Design review of a minibinder against an HTH araC/xylS-type domain-containing protein

Target, from Alphaproteobacteria (possibly one domain of the protein): MNSPTSLLPDIEDLMPDVERAQQYIGAHLDDAMTVGDVAAAAGVAHRTLYKHFHDTRGTSPMRYARDCRFAEVREALLQACPQDTVTTIAVQWGFCHLGRFSVEYRRRYGERPSETLRRGCPA

Starting binder, 64 residues: MSAYELARKYRRKLERVFREKSSDQILIIRAIFLIAIKKAKSEEDAKIILKILYEALVEYLEAQ

This is the structural model for those sequences.
Amino acid sequence: MNSPTSLLPDIEDLMPDVERAQQYIGAHLDDAMTVGDVAAAAGVAHRTLYKHFHDTRGTSPMRYARDCRFAEVREALLQACPQDTVTTIAVQWGFCHLGRFSVEYRRRYGERPSETLRRGCPA
Amino acid sequence: MSAYELARKYRRKLERVFREKSSDQILIIRAIFLIAIKKAKSEEDAKIILKILYEALVEYLEAQ
Repeated sequence: MNSPTSLLPDIEDLMPDVERAQQYIGAHLDDAMTVGDVAAAAGVAHRTLYKHFHDTRGTSPMRYARDCRFAEVREALLQACPQDTVTTIAVQWGFCHLGRFSVEYRRRYGERPSETLRRGCPA
Repeated sequence: MSAYELARKYRRKLERVFREKSSDQILIIRAIFLIAIKKAKSEEDAKIILKILYEALVEYLEAQ
């Protein structure tokens, strides 16, 4: 059970270019990135990256990055320090339209970002 | 990350905010300054970052 090789993900999770792309995306979520940057990190052409990402994740690389950004924001809201606000957390992860951010956050998570923050930050 | 690297990163974020011109612009500009200063490793680094971001803001305001 705990041997290194017996717990490997299935073969789709072991595609090296998708793993490299995911690692790059995860390391640059709070900074600008282009599909070209991701493809270069993965070591493949744009078309190959899109195909393999779609085959393994059912989404595009840049959509995956946006999904990851929302997940990071939610985690940060749940673990907020007293000085954190919805605005500072959203801006940290690259959101420049707070109204659009709030609408999409609620669509994804069923509550407003401020409601998540209240649960994470002791009053 | 060096103070100059942080300053460049947050200057790029400011420049995006300047282009977007959303009704939240002032709140977002304030947030960028606060986040950048929080990430500074020292008071000296914070002064460098603040100077560069302030110069970017002044350049933007003078171009309006």

The site combined a hydrophobic patch, formed by target V91, C96 and L98 and bordered by T88, Q92 and H97, with acidic residues at D30, D31 and D84. The binder's second helix laid I28, A31 and I35 across the patch and paired K38 with target D84. Its first helix presented K9, R12 and K13 to target D30 and D31, while D24 in the connecting loop hydrogen-bonded to the backbone of target L98.

All structures and outcomes here came from computation, and none reflects a measured affinity. Each trial modified the incumbent, the best design up to that point, and was compared with it. Changes always refer to the binder.

1. R16H/K38R ranked far higher than the start and became the incumbent. In the first helix, H16 lay against target C96 as the arginine had. In the second, R38 kept the salt bridge to target D84 and also reached Q83, plausibly through its longer, broader side chain. Binder L27 gained contact with target L98. Neither change was tested alone, so the credit could not be divided.

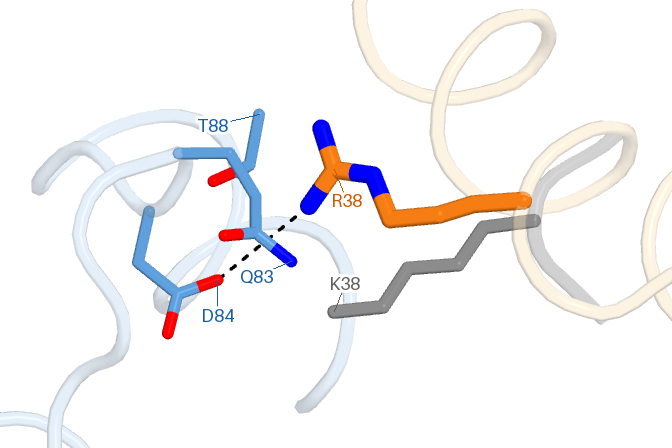
K38R beside target Q83, D84 and T88, with the old side chain in gray, the new one in orange and target residues in blue. These views use one predicted model apiece and draw its polar contacts as dashes; the discussion ignores those that don't recur across predictions.

2. L27A/A31S/R38I came out behind in the prediction and was dropped. With these changes to the second helix, the binder took a different pose. A27 lost target L98, S31 left T88 and V91 and only grazed A32, and I38 rested against V91 instead of pairing with D84. Lost hydrophobic contact and the missing salt bridge could both have contributed.

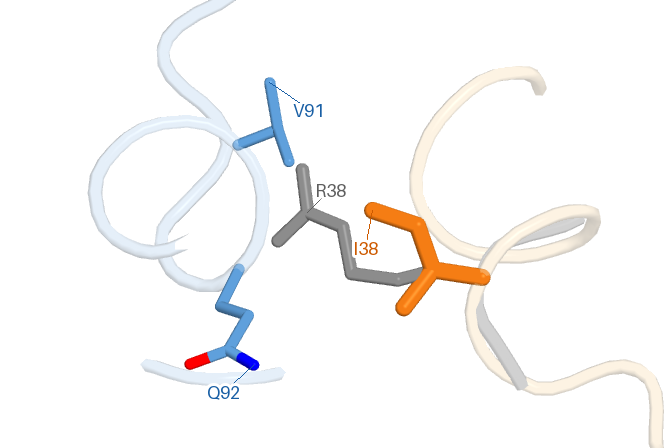
R38I near target V91 and Q92, with the old binder laid onto the new pose.

3. V17A was predicted to impair binding and was not kept. Neither side chain at this first-helix position held a contact with the target, yet binder A31 lost touch with target T88. The valine may have supported the arrangement of the helices, though the contacts gave no direct explanation.

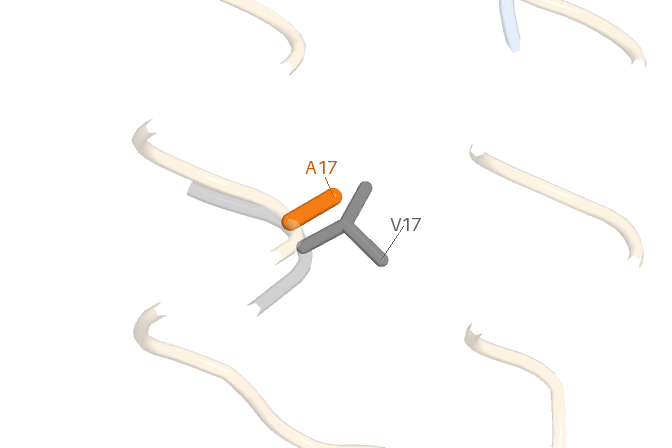
V17A, with no target residue close enough to be drawn.

4. K9Y/H16M/I28Q ranked far lower than the incumbent. The variant could not be placed reliably on the target. Previously, K9 had formed a salt bridge with target D30, H16 had touched C96, and I28 had sat among V91, C96 and L98. Removing a charge and putting a polar amide into the hydrophobic patch were both plausible costs.

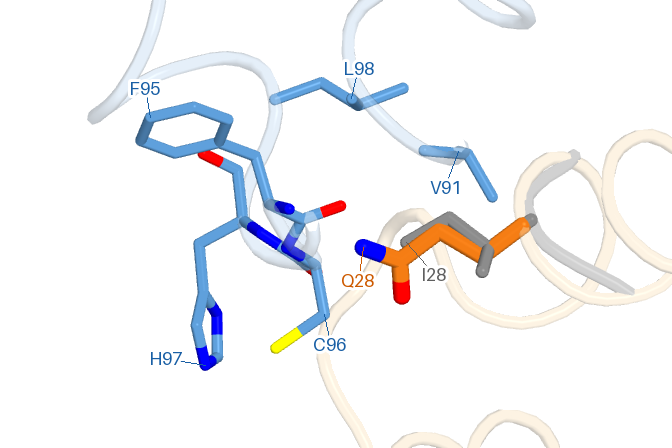
I28Q near target V91, C96 and L98, with the variant laid onto the earlier design's pose.

5. With K13E/I28M, the design fell far behind in the prediction, and its pose was uncertain. K13 had donated hydrogen bonds to the backbone of target D30, V91 and Q92, which a glutamate side chain would not normally do. Methionine kept position 28 hydrophobic but may have been too long for the space. Either change could have caused the loss.

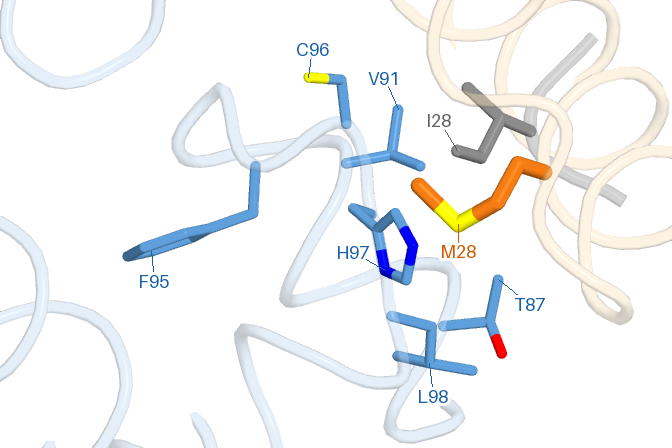
I28M among target residues including V91, C96 and L98.

6. I32L/I35Q/R38Y was predicted to impair binding severely. In the second helix, L32 met target V91 more fully, whereas Q35 gave up V91, stayed against Q92 and hydrogen-bonded to the T88 backbone. Y38 hydrogen-bonded to target Q83 but lost the D84 salt bridge, and binder S22 gained contact with target H97. The added contacts apparently did not make up for the lost nonpolar contact and charge pairing.

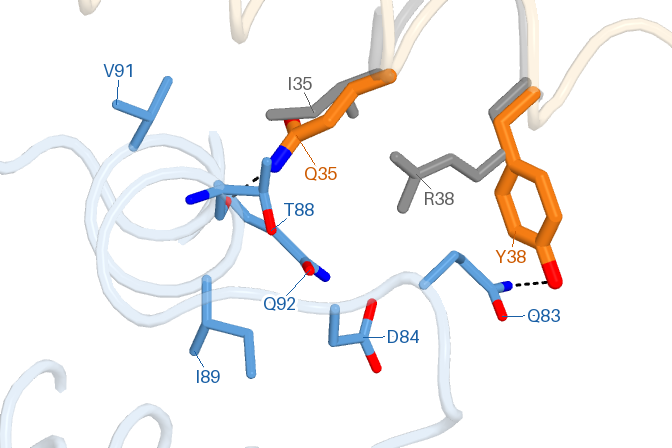
I35Q and R38Y with target Q83, D84, T88, V91 and Q92.

7. R12E/S22P ranked lower, leaving the incumbent in place. E12 lost the salt bridge to target D31 and brought a negative charge toward an acidic region. In the loop, P22 lay against target C96 and H97 but could not supply serine's hydrogen bond to the C96 backbone. Either lost polar interaction might have explained the decline.

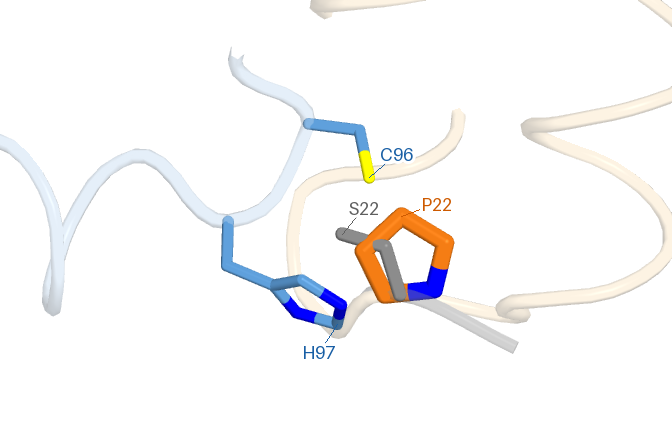
S22P beside target C96 and H97.

8. R12L/D24W/I28M came out far behind in the prediction, which gave no dependable pose. The changes removed the arginine that paired with target D31, put a bulky ring in place of the aspartate bonded to the L98 backbone, and lengthened residue 28. As in trial 5, the effect of methionine could not be separated from the other changes.

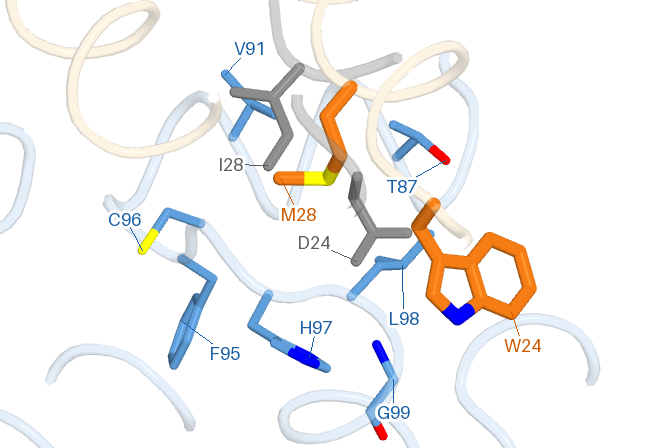
I28M and D24W near target V91, C96, H97, L98 and G99.

9. A31Q/R38Q ranked far lower, and the binder's placement was unresolved. A31 had fitted against target T88 and V91, where there may have been little room for glutamine. Q38 lacked the charge that had paired R38 with target D84. Crowding, lost attraction or both could have been responsible.

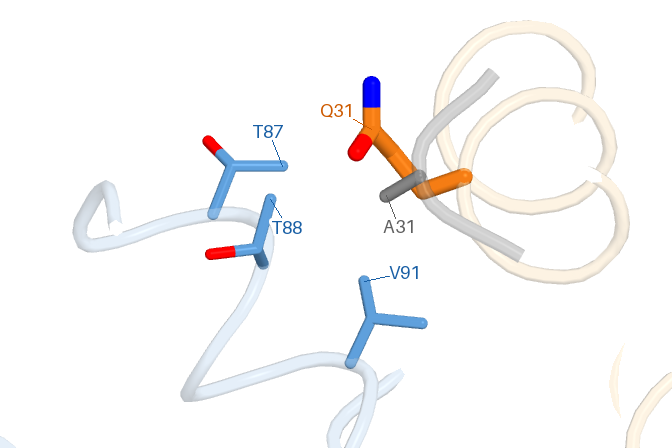
A31Q beside target T87, T88 and V91.

10. I28V was predicted to improve binding and was carried forward. Valine met the same target residues as isoleucine: V91, C96 and L98. Because the change stood alone, the gain belonged to it, although the unchanged partners did not explain why. A branched hydrophobic side chain one carbon smaller may have fitted the patch more comfortably.

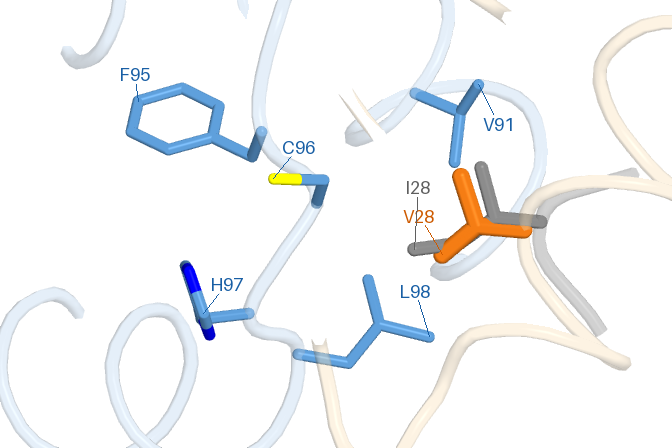
I28V among target V91, F95, C96, H97 and L98.

11. Q25L/L27Q/I35L came out ahead in the prediction and became the incumbent. Residue 25 made no lasting target contact before or after, and Q27 still lay against target L98. L35 kept target V91 and Q92 while giving up T88, and binder I32 now rested against V91. Better seating of the second helix around V91 was a possible reason, but no single change could be credited.

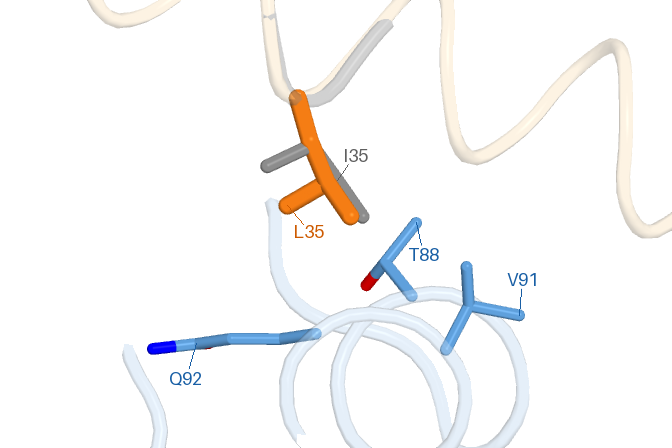
I35L beside target T88, V91 and Q92.

12. For R12Y/D24I, the prediction was a large loss of binding, with no reliable arrangement of the complex. In the incumbent, R12 had hydrogen-bonded to the backbone of target A32, and D24 to that of L98. Isoleucine could not reproduce aspartate's side-chain bond, and tyrosine lacked arginine's charge. As in trial 8, both positions changed together, leaving their separate importance open.

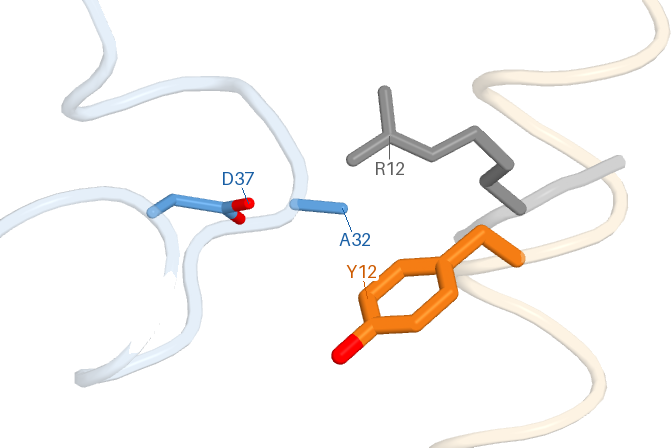
R12Y near target A32 and D37.

13. S23P ranked about level with the incumbent and was not adopted. This loop serine had held no persistent target contact, and proline only brushed H97. Binder E20 lost its hydrogen bond to target H97, suggesting that the bond was dispensable here or that its loss was offset.

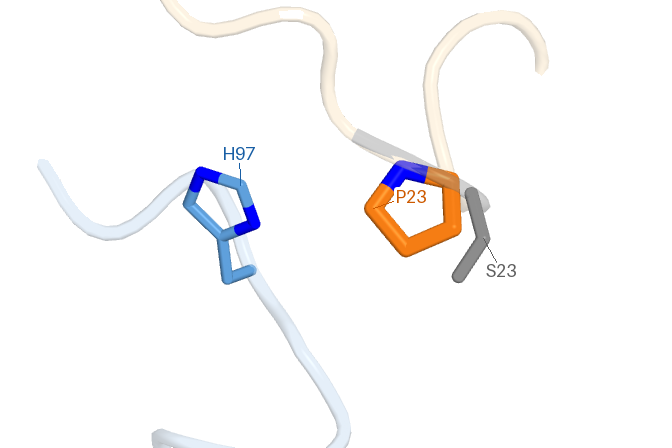
S23P beside target H97.

14. S23P/K39E ranked far lower and could not be docked with confidence. Since S23P alone had made little difference, the result implicated K39E, at least alongside that proline. K39, in the second helix, had not engaged the target directly, so the contacts offered no explanation. Reversing its charge may have weakened longer-range attraction to the acidic parts of the site or disturbed the binder itself.

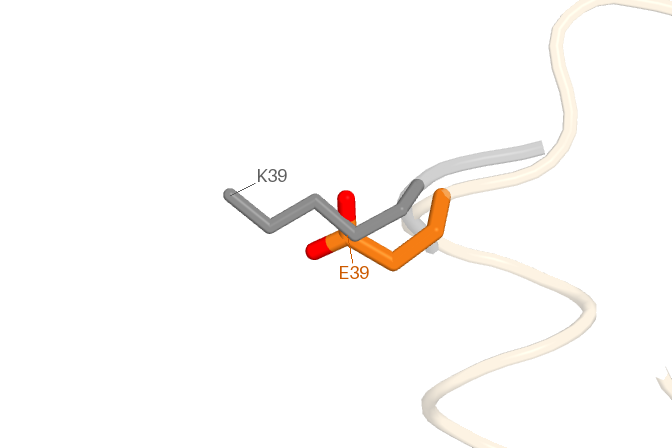
K39E with the variant laid onto the earlier design's pose and no target residue close enough to be drawn.

15. I32A/L35A was predicted to impair binding greatly. A32 only skimmed target V91, and A35 no longer held V91 or Q92. Elsewhere, binder R12 left the target A32 backbone and took over the D31 salt bridge from K9, while binder A31 gained target T87. The short side chains probably left too little hydrophobic cover over V91.

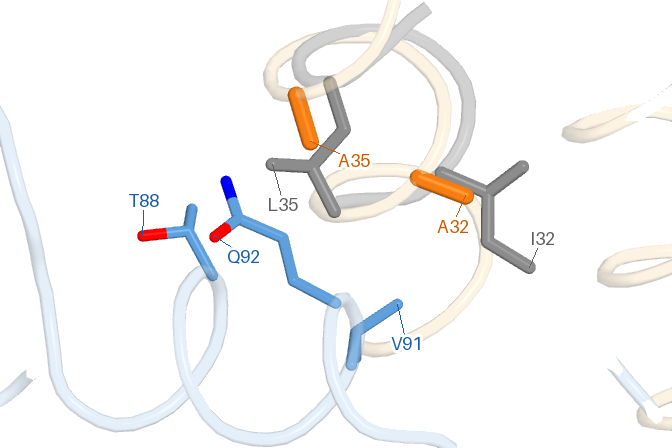
L35A and I32A with target T88, V91 and Q92.

16. K13A/Q27E/L35Q came out far behind in the prediction. A13 lost the hydrogen bonds to the backbone of target D30 and Q92, and R12 lost its bond to target A32. E27 kept target L98 and added a hydrogen bond to T87, while Q35 traded V91 and Q92 for a bond to the T88 backbone. As in trial 6, new polar contacts seemed a poor exchange for those removed.

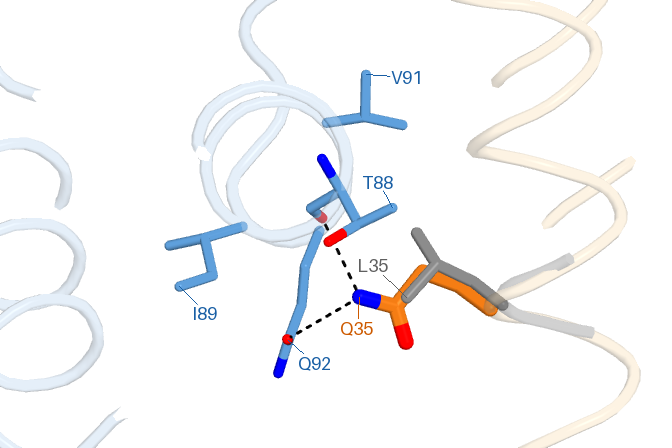
L35Q near target T88, I89, V91 and Q92.

The best design was the incumbent from trial 11, carrying R16H/Q25L/L27Q/I28V/I35L/K38R. It ranked far higher than the start, and its interface was predicted with confidence.

Final binder: MSAYELARKYRRKLEHVFREKSSDLIQVIRAIFLLAIRKAKSEEDAKIILKILYEALVEYLEAQ

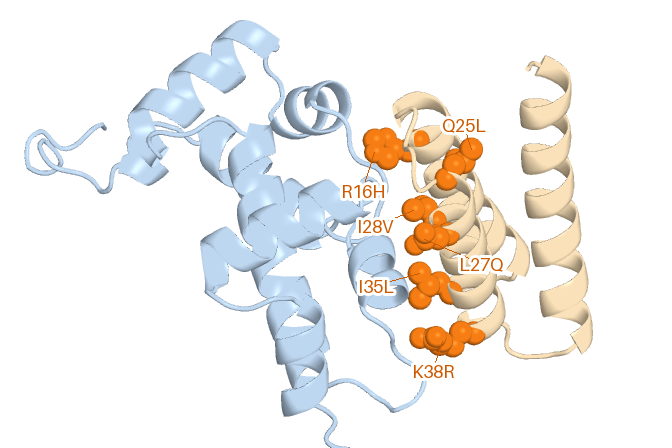
The whole final complex, with the target in pale blue, the binder in pale orange and side chains that differ from the start as orange spheres.

The predictions favored a closely fitted hydrophobic helix face over target V91, C96 and L98. On the binder, that meant valine in preference to isoleucine at 28, a small alanine at 31, and larger aliphatic side chains at 32 and 35. Position 27 could reach target L98 with either leucine or glutamine. Around this core, the best design kept K9, R12 and K13 facing target D30 to A32, and R38 against Q83 and D84. Its E20 engaged target H97, while the small polar loop residues S22 and D24 bonded to the backbone of C96 and L98.

The predictions disfavored trimming V17, shortening 32 and 35 together, and making 39 acidic, at least alongside P23. Designs also ranked lower with methionine or glutamine at 28, serine or glutamine at 31, glutamine at 35, a hydrophobic residue at 24, or loss of the basic side chain at 9, 12, 13 or 38. Those changes always came with others, so they were weaker evidence about any one position.